The target is a helicase from Pseudomonadota, possibly a single domain of the full protein. Its binding site is a mostly helical surface, where aromatic and aliphatic side chains lie among lysines and arginines.

The target sequence is: MLKFKFLLWALAQMLQRKIKHSPDCAQYVGAKRLLFQIRTASGAGRHYVIENGAIQSFAGLSPNAQFTLSFTNAAKGFSILSAKDAQAAFIRGVGSKDLTISGDFREVMWFQGLTAFLQPPKIVSPYDRTAF

The starting design, a 63-residue minibinder with three helices, is: DDDDFIEKLDKMSDEEMRRMLRRLYEEFEREFREGGDDLDEEEREEYRMFRELLKRVLEFLAD

The two are predicted to dock like this:
């Protein structure tokens, strides 16, 4: 449970720094206003507010979340969210029903684009370190 | 408990956060070095995933 909650907190921290230090990321975010949440089926989670060119996270769930990522349990959530190939792990998680996505699908797709800024390029620079 | 730790992180300055997370990273590295052979493959993979997460957070805080 702690690893999952730490990862949810860390996600906002990494995105906030990326928005602050990457002009491309800041431009992608623009004037976006979005509230979403990431949780387990048992109710542990955080909600996130994107506004004013920034992201913040808060403990607990919000009834106003525009979309929700729900994992069957914290171990599955940690495994999927921390996977090296996040997109592949996400697709497999949905297929295996370890991850359930609900709410505004267009906002989910926008968020996927935002998280791509956290991943290194798979092909060239930086080279994938040959093994990882 | 878990919520107390995360709440503490939510209130830290970037420098306090960096200092605490660096200590946590070093402690995990030491524990793995001293006792890692006793872990099964699933436990080792979970350790590596969390270690990489800490490393990435520290890198983002340095920028």
């Amino acid at each position: 449970m702690l690893k999952f909650k730490f990862l949810l907190w860390a996600l906002a921290q990494m995105l906030q720094r990326k928005i602050k230090h990457s002009p491309d990321c800041a431009q992608y975010v623009g004037a976006k206003r979005l509230l979403f949440q990431i949780r387990t089926a048992s109710g542990a989670g955080r909600h996130y507010v994107i506004e004013n060119g920034a992201i913040q996270s808060f403990a607990g769930l919000s009834p106003n979340a525009q979309f929700t990522l729900s994992f069957t349990n914290a171990a599955k959530g940690f495994s999927i969210l921390s996977a090296k190939d996040a997109q592949a792990a996400f697709i497999r998680g949905v297929g295996s029903k370890d991850l359930t996505i609900s709410g505004d699908f267009r906002e989910v797709m926008w968020f996927q684009g935002l998280t791509a800024f956290l991943q290194p390029p798979k092909i060239v620079s930086p080279y994938d370190r040959t093994a990882f | 408990d878990d919520d107390d730790f995360i709440e503490k992180l939510d209130k830290m300055s970037d420098e306090e956060m960096r200092r605490m997370l660096r200590r946590l990273y070093e402690e995990f590295e030491r524990e793995f070095r001293e006792g890692g052979d006793d872990l099964d493959e699933e436990e080792r993979e979970e350790y590596r995933m969390f270690r990489e997460l800490l490393k990435r957070v520290l890198e983002f805080l340095a920028d």

Every structure and binding effect described here is computed, and none is measured. Each candidate is compared with the parent sequence, the best design up to that point.

What happens with D10M, in the binder's first helix? Predicted binding is greatly reduced. D10 hydrogen-bonds to target W9 and forms a salt bridge with target R46, whereas the methionine candidate cannot be placed reliably. Losing the carboxylate that serves both partners is the likely cause.

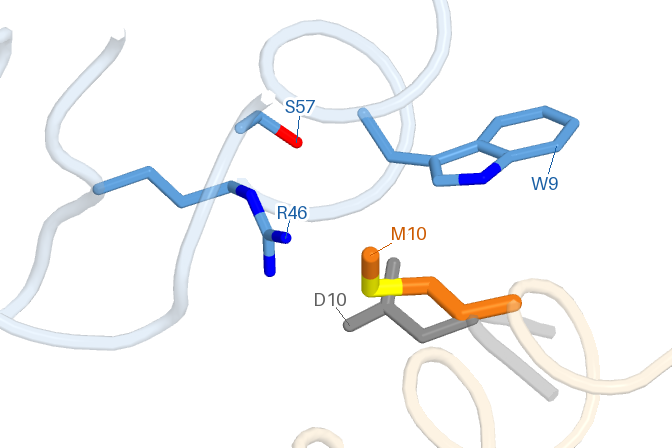
D10M is shown near target W9, R46 and S57, with the old side chain gray, the new one orange and target residues blue. The close-ups each come from a single predicted structure, whose polar contacts are dashed; the text goes by what most predictions agree on, which may be fewer bonds.

How does F60K, late in the third helix, fare? It comes out far behind in the prediction. F60 rests against target M14, R17, K18 and L118, and with lysine no dependable binding arrangement emerges. The swap probably both removes a broad nonpolar surface and brings positive charge beside two basic residues.

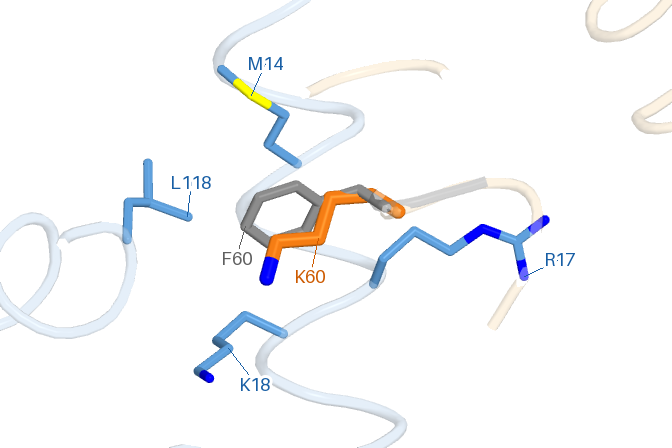
F60K appears with target M14, R17, K18 and L118.

What about L53A, in the middle of that helix? This candidate underperforms in silico. Leucine lies against target F6 and L7, while alanine only grazes L7. Binder R56 picks up target M14, but apparently cannot make up for the lost hydrophobic packing.

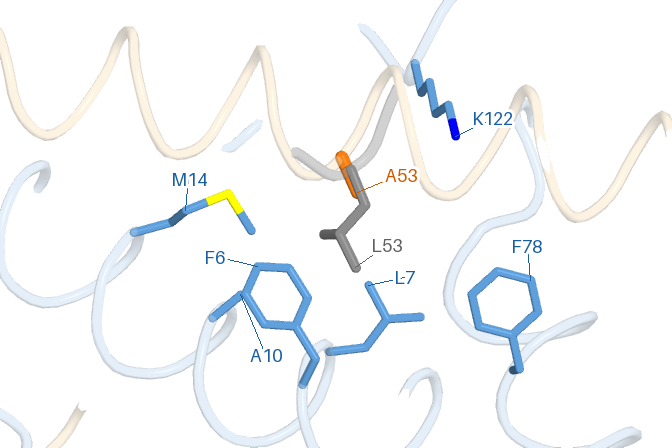
L53A is drawn among target residues including F6, L7, A10 and M14.

And a longer, more flexible side chain, with L53M? It is predicted to bind more weakly. Methionine keeps target F6 and L7 and reaches F78 too, but binder M49 loses F78, and the backbone of binder D63 loses its hydrogen bond to target H21. A local gain may carry costs elsewhere.

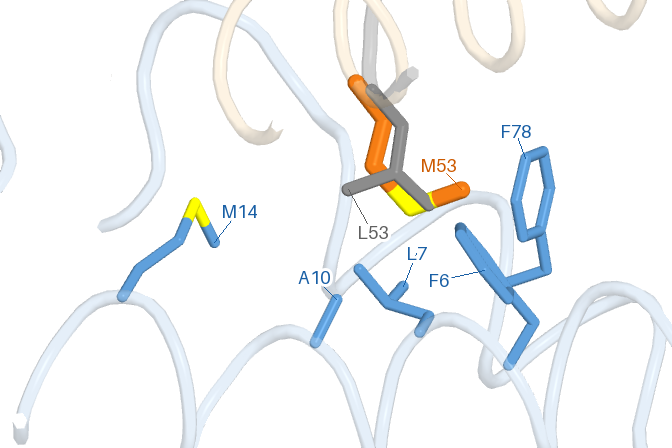
L53M is shown with target F6, L7, A10, M14 and F78.

What does leucine's isomer do, in L53I? Predicted binding is reduced. Isoleucine also meets target F6, L7 and F78, while binder M49 loses target S79 and the same hydrogen bond to H21 disappears. Together these swaps suggest that leucine's shape matters beyond its hydrophobicity, and L53 stays.

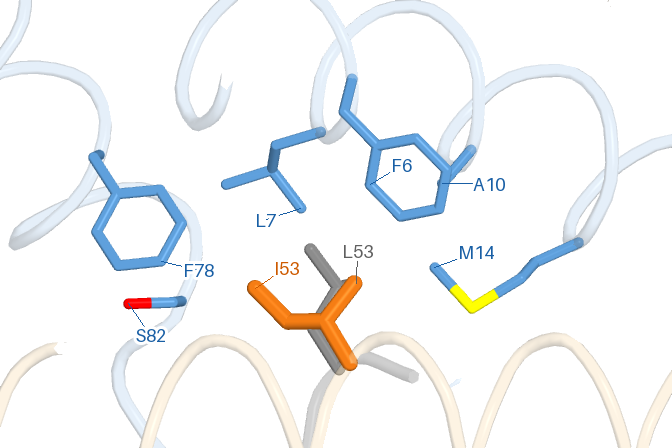
Target residues around L53I include F6, L7, F78 and S82.

Back in the first helix, what follows from D10V? The candidate falls far behind in the prediction, with no trustworthy placement on the target. Valine, like methionine, cannot reproduce aspartate's polar bonds to target W9 and R46, which again points to the carboxylate.

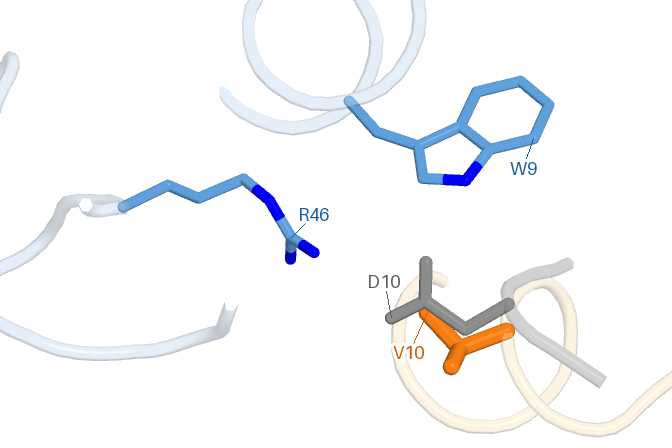
D10V appears beside target W9 and R46.

What if E46D shortens an acid in the third helix? Predicted binding is essentially unchanged. Aspartate preserves the salt bridge to target K3 and also rests against that lysine, so either length seems adequate. The parent sequence keeps glutamate.

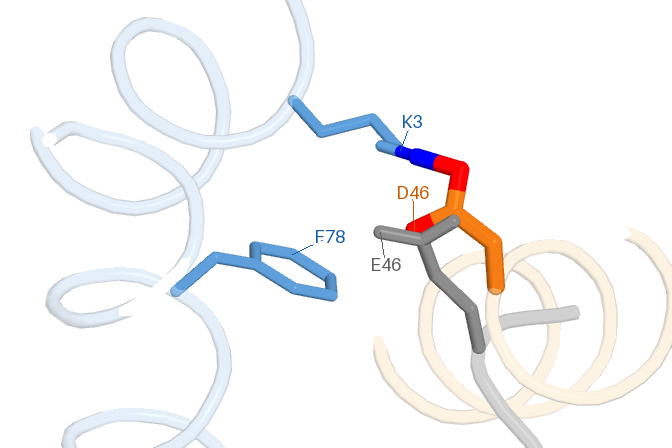
E46D is drawn with target K3 and F78.

And if E46A removes that acid? The candidate comes out behind in the prediction. Alanine merely brushes target K3 and F78, and the salt bridge is gone, although binder D2 gains contact with target K5. Set beside E46D, this suggests that charge matters more here than length.

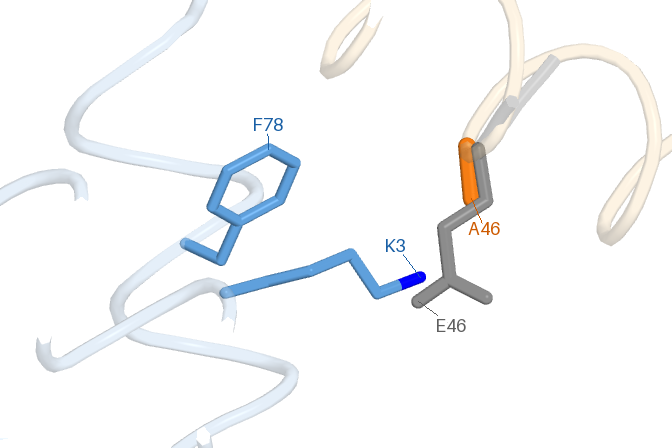
Target K3 and F78 are shown around E46A.

How does L54I, also in the third helix, compare? It outperforms the parent sequence in silico and is carried forward. Both isomers touch target F6, but binder V57 now also reaches target W9 and A10. Branching closer to the backbone may adjust how this helix sits against the target's first helix.

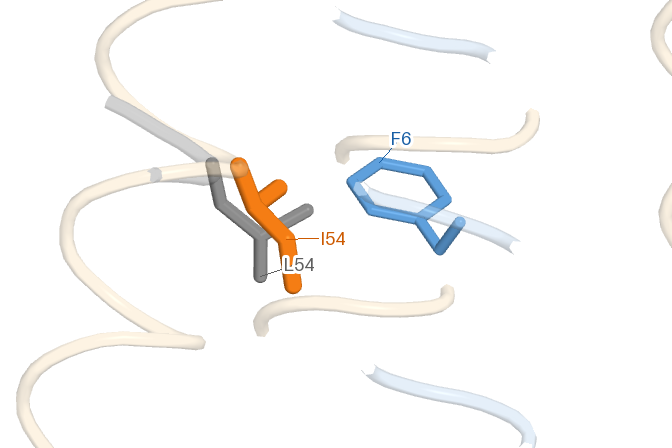
L54I is shown next to target F6.

What does the same exchange do near the helix's end, as L61I? Predicted binding stays about the same. Either side chain lies against target R17, with no apparent preference between the shapes, and the swap is not kept.

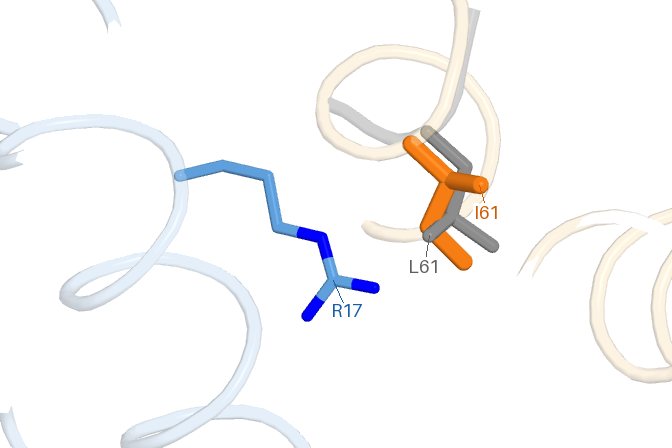
L61I appears with target R17.

What comes of combining D14G and L21I in the second helix with E46D and R56K in the third? The candidate is roughly level in the prediction, so the parent sequence stands. Glycine gives up the salt bridge to target R17, while I21 adds target W9 to its contact with F6. D46 retains the bridge to target K3 but loses packing against K3 and F78. K56 keeps the hydrogen bond to the backbone of target L118 and adds M14.

Elsewhere, binder L24 and V57 gain target F6, V57 loses target W9 and A10, and the backbone of binder F60 hydrogen-bonds to target R17. Gains and losses may cancel, though their separate effects are unknown.

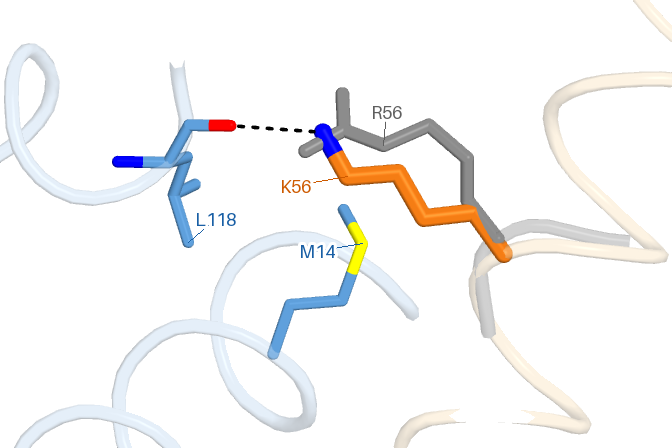
R56K is drawn with target M14 and L118.

Where do D3E, I6V and D10L in the first helix, with F28A in the second, leave the design? They leave it far behind in the prediction, without a reliable complex. In the parent sequence, D3 pairs with target K5, I6 meets target K5, F6 and W9, and F28 has no persistent partner on the target. Losing D10's bonds to target W9 and R46 is a plausible cause given the earlier swaps there, but the other changes may contribute.

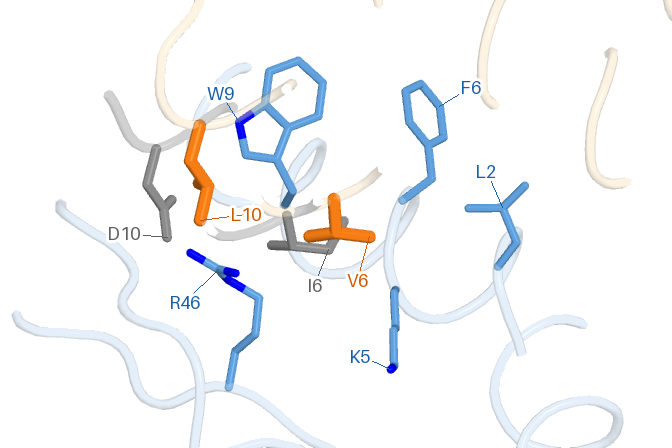
I6V and D10L appear among target L2, K5, F6, W9 and R46.

What is the effect of D63Q, at the binder's C-terminus? Predicted binding is improved, and the swap joins the parent sequence. Aspartate by now only skims target H21, whereas glutamine settles against it. The longer, neutral side chain probably reaches the histidine ring more easily.

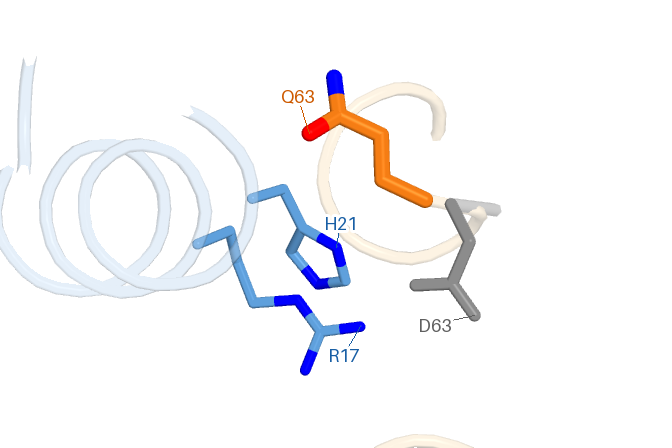
D63Q is shown with target R17 and H21.

What happens when M49A trims a side chain in the third helix? The candidate is predicted to bind more tightly and becomes the parent sequence. Methionine touches target F78 and S82, while alanine keeps only F78. The contacts alone do not explain the gain, though a small residue that favors helices may fit more comfortably.

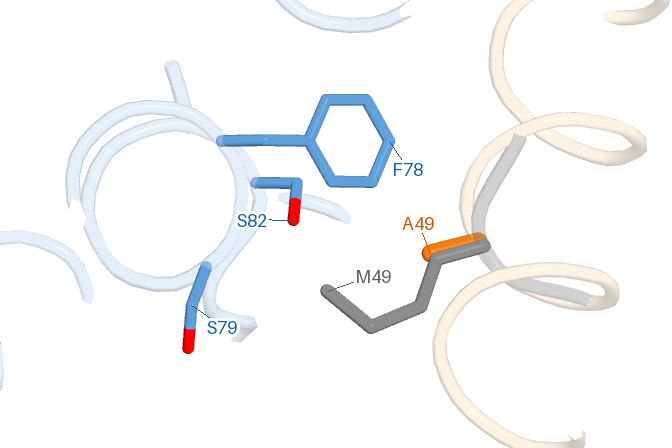
M49A is drawn near target F78, S79 and S82.

How do D2K, I6V, L21I and V57I, spread over all three helices, fare together? They underperform severely in silico, and the binder's position becomes uncertain. In the parent sequence, D2 hydrogen-bonds to the backbone of target L2, while I6, L21 and V57 between them cover target K5, F6, W9, A10 and M14. Reversing a charge near target lysines could hurt, as could reshaping the hydrophobic face, but no swap is isolated.

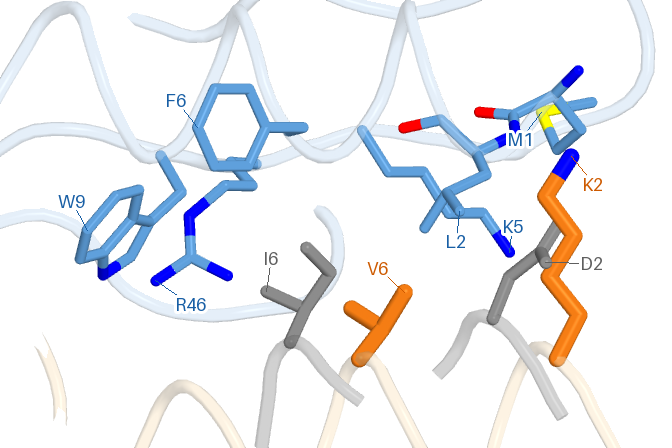
I6V and D2K, laid onto the earlier design's pose, appear with target M1, L2, K5, F6, W9 and R46.

What about S13N and L39M in loops, with G35N in the second helix and L61I in the third? This candidate comes out ahead in the prediction, and all four swaps are kept. Positions 13, 35 and 39 make no lasting contact with the target before or after, and position 61 stays against target R17.

Elsewhere, binder L21 gains target W9, binder L24 gains target F6, and binder E46 recovers a salt bridge to target K3 that had lapsed. A subtle shift of the helices could explain this. L61I alone made little difference in an earlier parent sequence, and the credit belongs to the group.

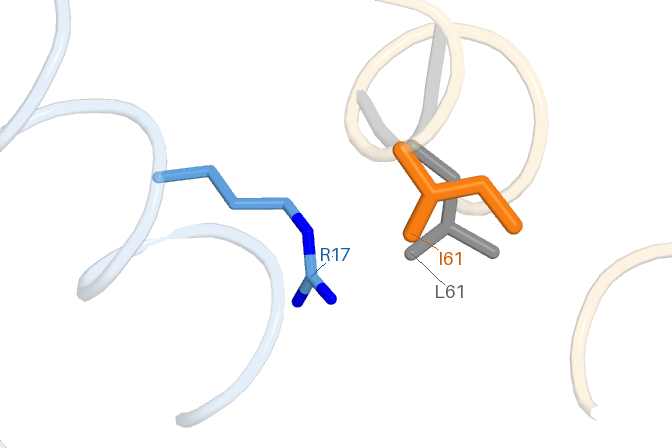
Target R17 is drawn beside L61I.

What does D4E do, near the start of the first helix? Predicted binding is about unchanged, and D4 stays. Neither acid engages the target consistently, so the extra length presumably has little to act on.

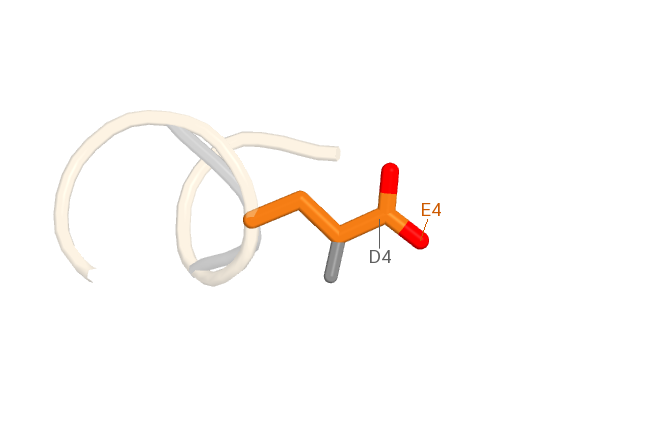
D4E is shown with no target residue close enough to draw.

And what of I6N, a polar swap in the same helix? It is predicted to bind far more weakly and is dropped. Isoleucine lies against target K5, F6 and W9, while asparagine instead hydrogen-bonds to target R46 and touches A59. Binder D2 leaves target L2 for a salt bridge with target K5, binder F5 also meets K5, and binder D3 loses its bridge there. The helix appears to slip without its hydrophobic anchor.

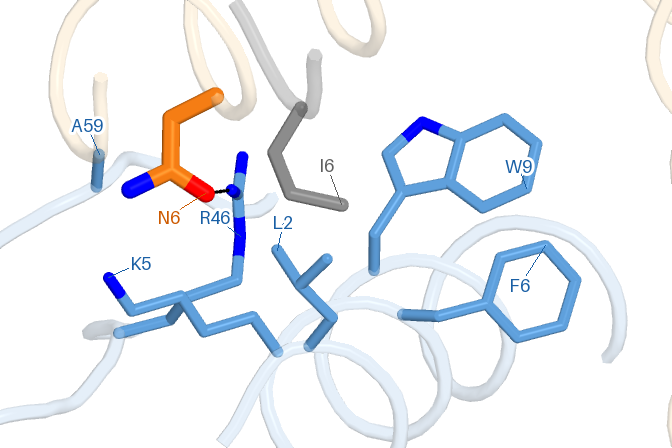
I6N appears with target L2, K5, F6, W9, R46 and A59.

The best design overall carries S13N, G35N, L39M, M49A, L54I, L61I and D63Q. It comes out far ahead of the start in the prediction, with a confidently modelled interface.

Its sequence is: DDDDFIEKLDKMNDEEMRRMLRRLYEEFEREFRENGDDMDEEEREEYRAFRELIKRVLEFIAQ

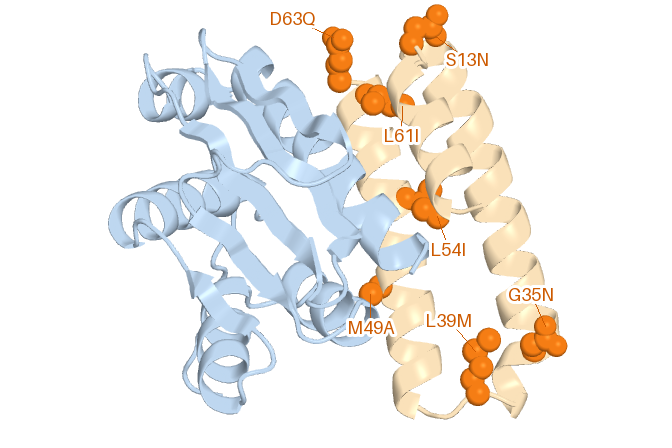
The final complex is shown with the target pale blue, the binder pale orange and side chains that differ from the start as orange spheres.

What, then, does this target want from a binder? The predictions favor a closely fitted hydrophobic face over target F6, L7, W9, A10 and M14. On the binder, that means isoleucine at 6 and 54, leucine at 53 and phenylalanine at 60, supported by L9, M17, L21, L24 and V57. They also favor a small alanine at 49 against target F78, and glutamine at 63 against target H21.

Around that face, the predictions favor acids facing the target's basic residues, above all aspartate at 10 for target R46, and either acid at 46 for target K3. Binder D3 and D14 add modelled salt bridges to target K5 and R17, though neither is tested alone. The swaps to avoid are those that make position 10 nonpolar, strip the charge from 46, put asparagine at 6 or lysine at 60, or shrink or reshape the leucine at 53.